Scientist: The target is a cold-shock protein from Actinomycetota: MQATVFSHAPDSPTVVVTDDGLRLQAQPHVFAASGLRFVRPGQRVSITVEDGVVTRLWIVGIGDGETIG

The starting binder is an antibody Fv: VH: EVQLQQSGAELVKPGASVKLSCKASGYSVDYLLFYWVKQRPGQGPEWIGEISDYVNYIKFNEKFKSKATLTVDKSSSTAYIQLSSLTSEDSAVYYCSSIILEYTLGFGPTYWGQGTTLTVSS VL: DVVMTQTPKFLLVSAGDRVTITCKASQSVYNNLAWYQQKPGQSPKLLIYYASNRHTGVPDRFTGSGYGTDFTFTISAVQAEDLAVYFCQQQYRVPLTFGGGTKLEIK

Folding the sequences together gives this model.
């Protein structure tokens, strides 16, 4: 599903909100597994959710050689 | 820290519209998410909606979707709520509140304005 | 919408008493629950976020616990300055609904 990043800081949960208005967290290890160095508030991300927490987070097109900026 | 200064009390007639303001200082409005809350005496608060132009994000409580319009004016560092087609049920204290998107762990609003009293009477 | 049922509506206690307030959500909000204090004539003040984390500067006598649908807020030894209305808010799903509030008075 798609979400917008609300907050992101080193060693802290990444907070996202879905288009349906769910507020969710990705723990630091989940963000680390994404391969992203950082994200800013407003960044659109794809997520998977289990039991009310983000289990995977990525940006569409990163694996296609695109860069985020 | 963030300080939120709300506009003064309003006395209006039924059927009118009103625009309430919430001026932010102490931090760039670009990094704020604004919340609006309605509170009637003796009742629990009601979440109206939230807005951030920075993250291109706006959400409403469905109950207020046709009643309230939320905007942010970056040049004046001010968030607005416009309430339309006023009735006595709209008489309440209206709070703005905010969080800083870059530094907040995503918990609810930590900065609150002083509230604006709206009275709708014939 | 997630309905937040808060009990009790009113408490009259003595200084030093232990106070317990509960909120029940109509569906799971996991740990996405906040507690606020609103003293007479003032705006709300955040006390607890994510069910159990004290906000900066909040005294240790204020604690929160719970997960899913059942949440508890406790004041371990009430002080006269704790006279306020207390309410919960779920922060999981829009609309971010509040409990009805608990008015705490001190004898």
């Amino acid at each position: 599903m798609q979400a917008t990043v609300f907050s992101h800081a080193p060693d802290s949960p990444t907070v996202v909100v879905t288009d349906d208005g769910l507020r969710l967290q990705a723990q630091p290890h989940v963000f680390a597994a994404s391969g992203l160095r950082f994200v800013r508030p407003g960044q659109r991300v794809s997520i998977t959710v289990e039991d009310g927490v983000v289990t995977r987070l990525w940006i569409v097109g990163i694996g296609d050689g695109e860069t985020i900026g | 820290e963030v300080q939120l200064q709300q506009s003064g009390a309003e006395l209006v007639k039924p059927g009118a519209s009103v625009k309430l303001s919430c001026k932010a200082s102490g931090y760039s409005v670009d990094y704020l998410l604004f919340y609006w809350v309605k509170q009637r005496p003796g009742q629990g608060p009601e979440w109206i909606g939230e807005i951030s132009d920075y993250v291109n994000y706006i959400k409403f409580n469905e109950k207020f979707k046709s009643k309230a319009t939320l905007t942010v004016d970056k040049s004046s560092s001010t968030a607005y709520i416009q309430l339309s087609s006023l009735t006595s049920e709209d008489s309440a204290v209206y709070y703005c509140s905010s969080i800083i998107l870059e530094y907040t762990l995503g918990f609810g609003p930590t900065y609150w304005g002083q509230g604006t009293t709206l009275t709708v009477s014939s | 919408d997630v309905v937040m049922t808060q009990t009790p509506k009113f408490l009259l206690v003595s200084a030093g008493d232990r106070v317990t307030i509960t909120c029940k959500a109509s569906q799971s909000v996991y740990n996405n629950l906040a507690w606020y204090q609103q003293k007479p004539g003032q705006s709300p003040k955040l006390l607890i976020y994510y069910a159990s984390n004290r906000h900066t500067g909040v005294p240790d006598r204020f604690t929160g616990s719970g997960y899913g649908t059942d949440f508890t807020f406790t004041i371990s030894a009430v002080q006269a300055e704790d006279l306020a209305v207390y309410f919960c808010q779920q922060q999981y799903r829009v609309p971010l609904t509040f409990g009805g509030g608990t008015k705490l008075e001190i004898k």

Where does it sit?

Colleague: Mostly on the target's strands, around F6, V17 and G21 through Q25, and on nearby loops. Heavy-chain residues cover target F6 and P41, heavy-chain E50 forms a salt bridge with target R23, and light-chain CDR3 runs along target G21 to L24. Numbering is sequential along each chain. All structures and binding changes here come from computation rather than laboratory measurement.

Scientist: Where does heavy-chain Y57H/Y103P stand against the start in predicted binding?

Colleague: Ahead, so it becomes the parent sequence. In CDR2, the smaller histidine keeps tyrosine's contacts with target F6 and V17. In CDR3, Y103 has no steady partner, while proline grazes target S7, A9, S12 and P13. Proline may stiffen the loop usefully, though either mutation could be responsible.

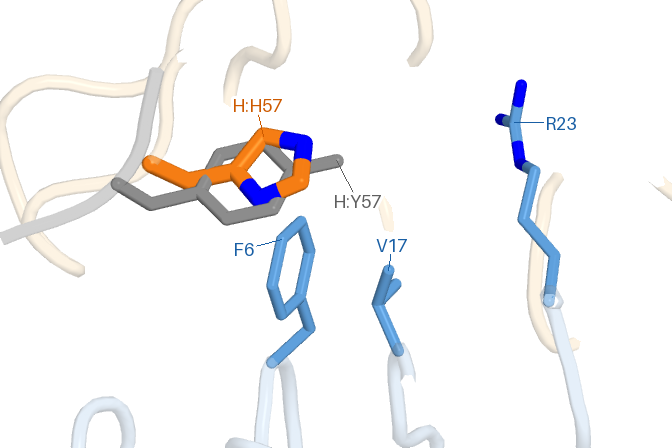
Heavy-chain Y57H with target F6, V17 and R23, showing the old side chain in gray, the new in orange and the target in blue. In every panel, a dashed line is a polar contact in that particular model; a bond that most other predictions lack is treated as absent in the text.

Scientist: Would you class heavy-chain F107L/light-chain Y92H as affinity-enhancing, affinity-reducing or neutral?

Colleague: Affinity-reducing, by prediction. Both CDR3 side chains shrink. Leucine keeps phenylalanine's contacts with target V15 and R23 but loses V17. Histidine retains the backbone hydrogen bond to target R23 and adds another, yet touches only target L22, where tyrosine also reaches L24 and G52. The extra bond apparently cannot repay the lost packing.

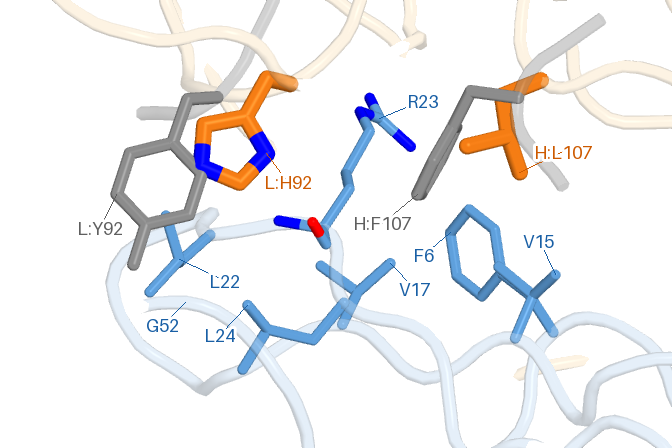
Light-chain Y92H and heavy-chain F107L with target F6, V15, V17, L22, R23, L24 and G52.

Scientist: Claim: heavy-chain Y54L/T104S is a better predicted binder than the parent sequence. Agree or disagree?

Colleague: Agree, and both mutations carry forward. CDR2 leucine rests against target P41 as tyrosine does, so an aliphatic group seems sufficient there. In CDR3, threonine skims target S12 and P13, and serine only S12. Heavy-chain P103 and F107 gain contacts with target H8 and F6 respectively, suggesting that the loop settles more closely.

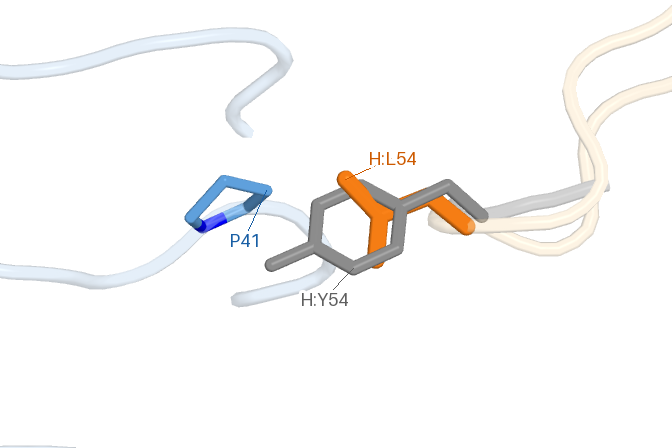
Heavy-chain Y54L with target P41.

Scientist: If we make heavy-chain H57F/light-chain Y92S, do we lose affinity?

Colleague: Yes, predicted affinity falls sharply. In the parent sequence, H57 lies against target F6, and Y92 covers target L22, L24 and G52. Serine is probably too small to replace that ring, but this design has no reliable placement, so its contacts cannot be read.

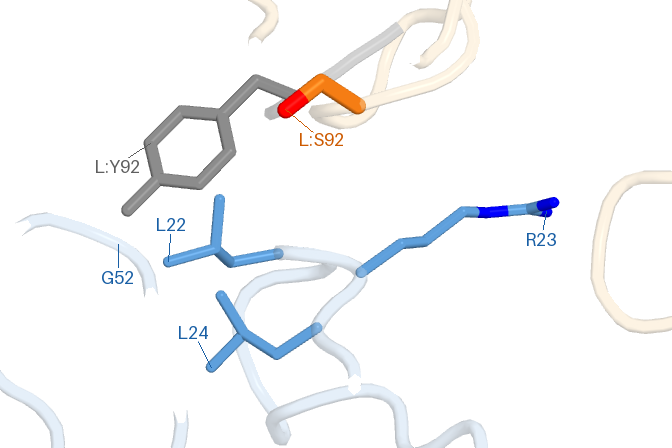
Light-chain Y92S with target L22, R23, L24 and G52.

Scientist: Does heavy-chain H57V/light-chain Y92V weaken or strengthen the association?

Colleague: It is predicted to weaken it greatly, again leaving the position on the target uncertain. Valine is hydrophobic but short and branched, a plausibly poor substitute for rings lying against target F6 and L24. Neither mutation can be blamed separately.

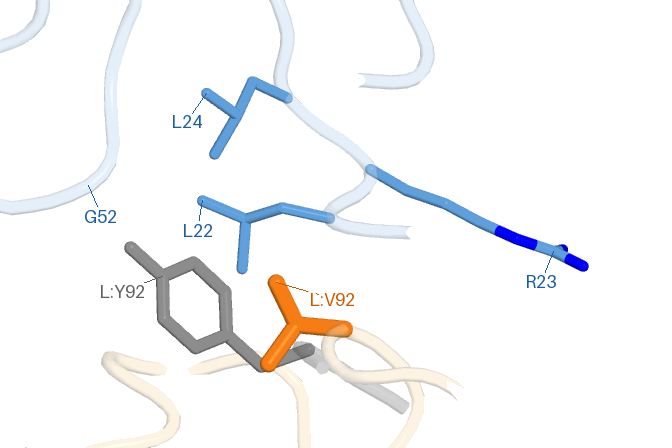
Light-chain Y92V with target L22, R23, L24 and G52.

Scientist: Where does heavy-chain V29I/G106L stand relative to the parent sequence?

Colleague: Far behind in predicted binding. Position 29, in CDR1, has no steady target contact with either side chain. In CDR3, glycine brushes target V15 and Q25, and leucine only Q25. Such small contact changes don't explain so large a drop.

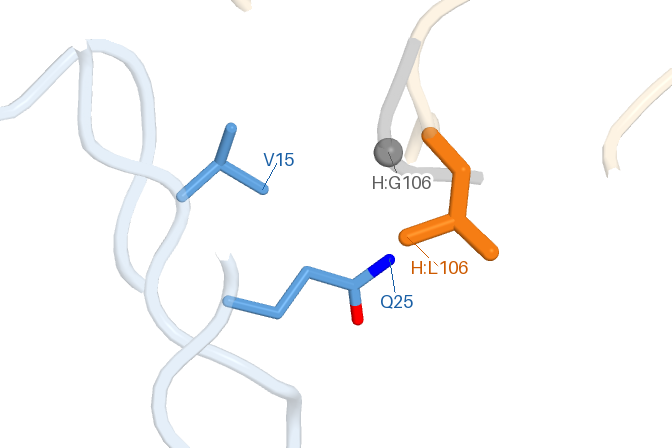
Heavy-chain G106L with target V15 and Q25.

Scientist: How would you classify heavy-chain V55S/light-chain R93N?

Colleague: As affinity-reducing in the prediction. In CDR2, valine bridges target F6, P41 and G42, whereas the small, polar serine reaches only F6. Asparagine preserves the CDR3 arginine's contact with target L22, and heavy-chain H57 picks up target V17. Poorer coverage of the patch around target P41 is a plausible cause.

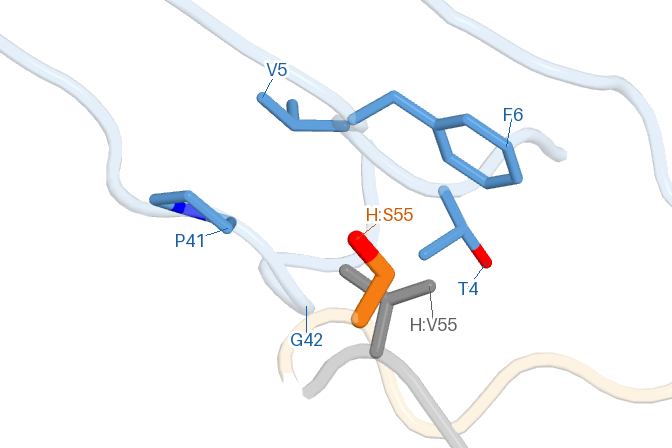
Heavy-chain V55S with target T4, V5, F6, P41 and G42.

Scientist: Suppose I claim that heavy-chain P103I/light-chain Y50K binds better than the parent sequence.

Colleague: I disagree; it is predicted to bind worse. Proline sits against target S7, H8 and A9, while isoleucine finds no stable partner. The CDR2 tyrosine hydrogen-bonds to target Q25, which the flexible lysine merely brushes. Either loss could matter.

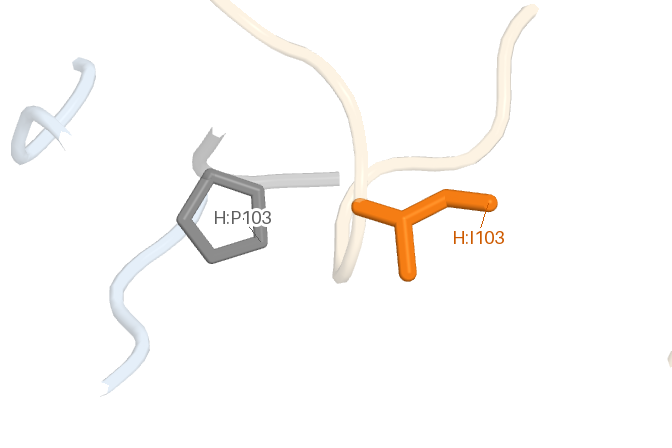
Heavy-chain P103I, with the old binder laid onto the new pose and no target residue close enough to draw.

Scientist: Do we lose affinity with heavy-chain V55R/F107Y?

Colleague: Yes, a great deal by prediction, and no dependable binding arrangement emerges. Arginine puts a long, charged group where valine meets target F6, P41 and G42. Tyrosine adds a hydroxyl to a ring nestled among target F6, V15, V17 and R23. Both could disturb close nonpolar packing.

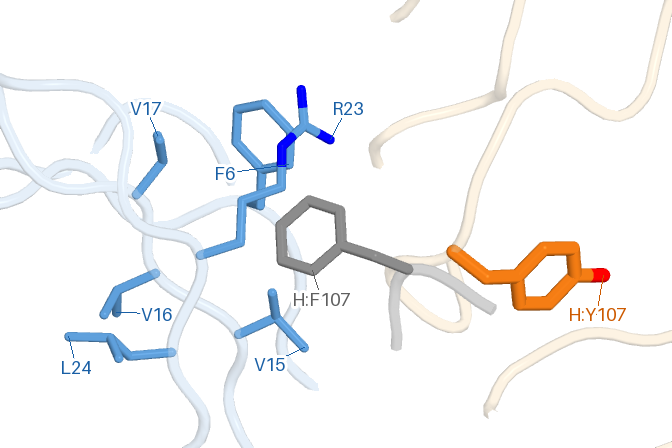
Heavy-chain F107Y with target F6, V15, V16, V17, R23 and L24.

Scientist: Does heavy-chain H57Y/F107Y strengthen or weaken the association?

Colleague: It weakens the modelled association severely. Y57 keeps histidine's contact with target F6 and adds V17, but Y107 holds none of phenylalanine's contacts. Heavy-chain P103 also leaves target H8 and A9. I infer that the hydroxyl fits poorly and shifts CDR3, although this pair doesn't isolate it.

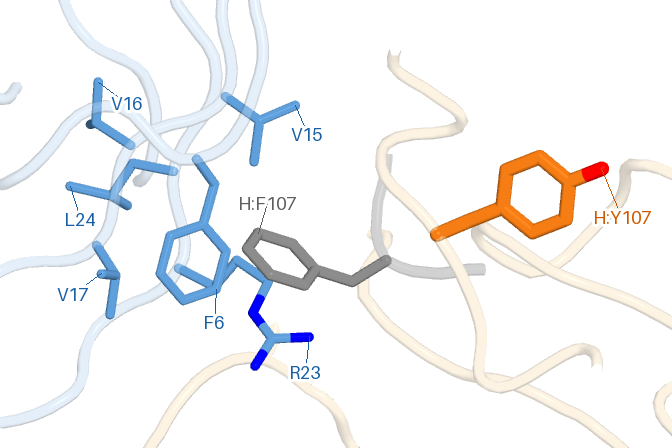
Heavy-chain F107Y with target F6, V15, V16, V17, R23 and L24.

Scientist: How does light-chain Y50N/R93L compare with the parent sequence?

Colleague: Its predicted binding is far behind. The shorter asparagine loses tyrosine's hydrogen bond to target Q25. Leucine keeps arginine's contact with target L22 and adds G21, while heavy-chain F107 slips off target F6. As with lysine, replacing light-chain Y50 removes a bond that may help position the binder.

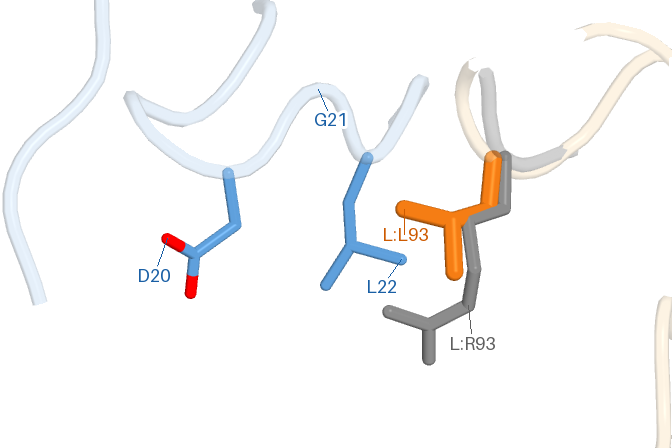
Light-chain R93L with target D20, G21 and L22.

Scientist: Is heavy-chain Y31D/P109M affinity-enhancing, affinity-reducing or neutral?

Colleague: Affinity-enhancing by prediction, making it the new parent sequence. Neither CDR1 position 31 nor CDR3 position 109 steadily touches the target, before or after. Heavy-chain L33 and P103 even lose contact with target F6 and A9 respectively. The contacts don't account for the gain; an indirect effect on loop shape is possible.

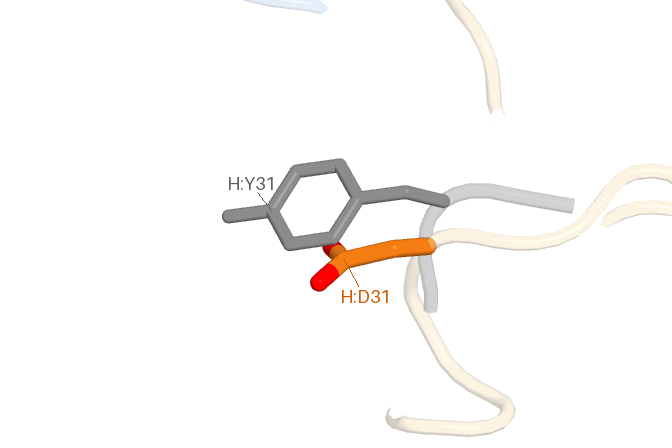
Heavy-chain Y31D, with no target residue near enough to draw.

Scientist: Claim: heavy-chain V55G/light-chain R93Y improves on the parent sequence. Do you agree?

Colleague: No, it is expected to bind far worse, and its placement is unreliable. Glycine removes the side chain spanning target F6, P41 and G42, while tyrosine puts a bulky ring where arginine meets target L22. This fits a preference for valine at heavy-chain 55, though every replacement comes with another mutation.

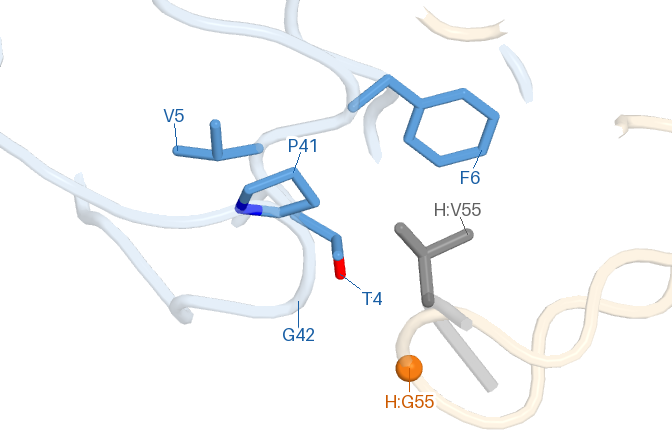
Heavy-chain V55G, laid onto the earlier design's pose, with target T4, V5, F6, P41 and G42.

Scientist: Would heavy-chain H57Y/K59V cost us affinity?

Colleague: Yes, computed affinity drops steeply. Tyrosine again adds target V17 to histidine's contact with F6. Nearby in CDR2, lysine donates a hydrogen bond to the backbone of target D19, which valine's side chain cannot do, and valine makes no lasting contact. That polar anchor may matter more than the added packing.

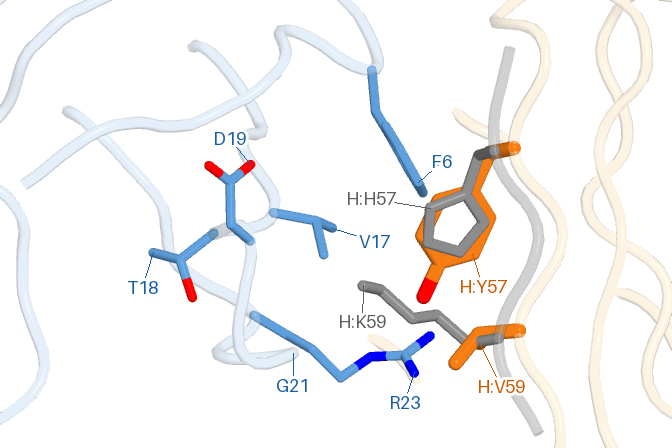
Heavy-chain H57Y/K59V with target F6, V17, T18, D19, G21 and R23.

Scientist: Is the association weaker or stronger with heavy-chain L101F/P103Q?

Colleague: Weaker, the prediction says. In CDR3, phenylalanine keeps leucine's contact with target F6 and gains a backbone hydrogen bond to target S7. Glutamine loses proline's faint touch on that serine. The contacts hardly explain the decline, but losing proline's rigidity might.

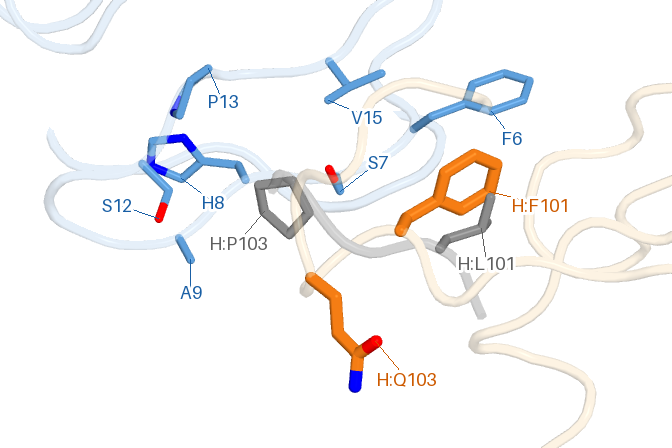
Heavy-chain L101F/P103Q with target F6, S7, H8, A9, S12, P13 and V15.

Scientist: Where does heavy-chain P103N with light-chain V94Y/L96E stand?

Colleague: Far behind the parent sequence in predicted binding. Asparagine grazes target A9 instead of S7. In light-chain CDR3, tyrosine reaches target V17, G21 and R23 but loses valine's backbone hydrogen bond with G21. Glutamate swaps leucine's packing against target R23 for a salt bridge. Heavy-chain Y35 gains a hydrogen bond to that arginine, while heavy-chain K59 loses its bond to target D19. The new interactions apparently fail to offset the lost backbone bonds, and burying another charge may be costly.

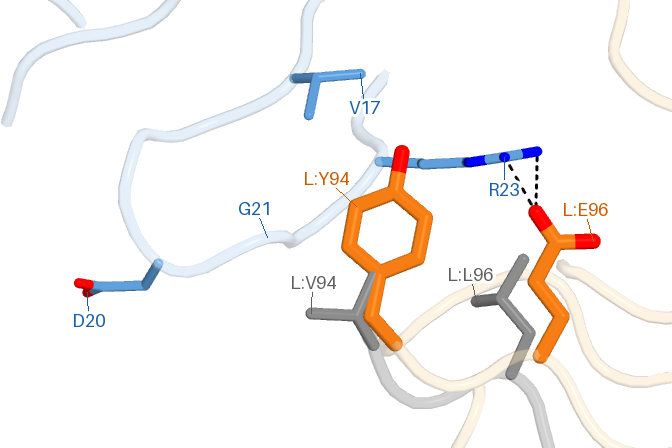
Light-chain V94Y/L96E with target V17, D20, G21 and R23.

Scientist: How would you classify heavy-chain E102D/G106L with light-chain Q91T?

Colleague: Predicted to be affinity-enhancing, so these CDR3 mutations are kept. Glutamate only skims target S7, whereas aspartate makes a backbone hydrogen bond to it. Position 106 has no steady contact either way, and position 91 still just brushes target R23. Heavy-chain P103 regains target A9, and heavy-chain L105 gains target S7 and V15, suggesting a better-seated loop. G106L also appears in the much poorer design with V29I, so its own effect is unresolved.

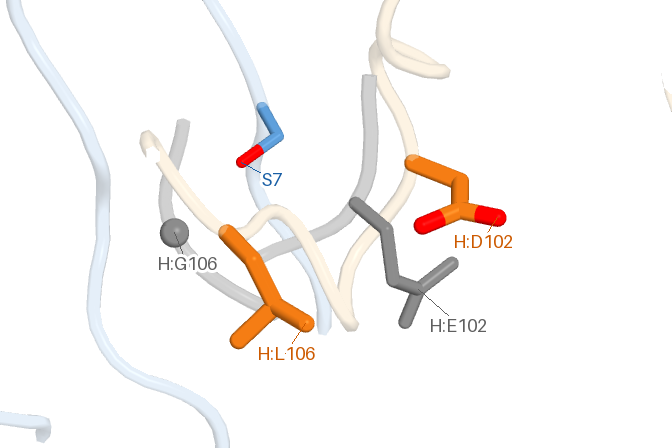
Heavy-chain E102D/G106L with target S7.

Scientist: Which design is best overall?

Colleague: This last one, with a confidently modelled interface and far better predicted binding than the start. It carries heavy-chain Y31D/Y54L/Y57H/E102D/Y103P/T104S/G106L/P109M and light-chain Q91T: VH: EVQLQQSGAELVKPGASVKLSCKASGYSVDDLLFYWVKQRPGQGPEWIGEISDLVNHIKFNEKFKSKATLTVDKSSSTAYIQLSSLTSEDSAVYYCSSIILDPSLLFGMTYWGQGTTLTVSS VL: DVVMTQTPKFLLVSAGDRVTITCKASQSVYNNLAWYQQKPGQSPKLLIYYASNRHTGVPDRFTGSGYGTDFTFTISAVQAEDLAVYFCQQTYRVPLTFGGGTKLEIK

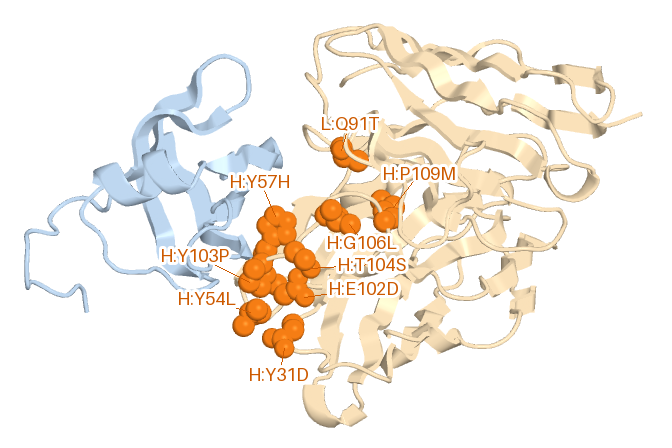
The whole final complex, with the target pale blue, the binder pale orange and side chains that differ from the start as orange spheres.

Scientist: What does this target want from a binder?

Colleague: The predictions favor close, largely nonpolar packing around target F6, V15, V17 and P41. On the heavy chain, that means leucine at 54, 101 and 105, compact valine at 55, histidine at 57 and phenylalanine at 107. Heavy-chain P103 and D102 suit the stretch from target S7 to A9. On the light chain, Y92 offers a broad ring over target L22 and L24, with R93 alongside.

They also favor keeping the polar anchors: heavy-chain E50 to target R23, heavy-chain K59 to the backbone of target D19, light-chain Y50 to target Q25, and the backbone bonds from light-chain Y92 and V94 to target R23 and G21.

They disfavor shrinking light-chain Y92, replacing heavy-chain V55 or P103, adding a hydroxyl to heavy-chain F107, and trading backbone bonds for extra bulk or charge. Since every design combines mutations, each preference at a single position remains an inference.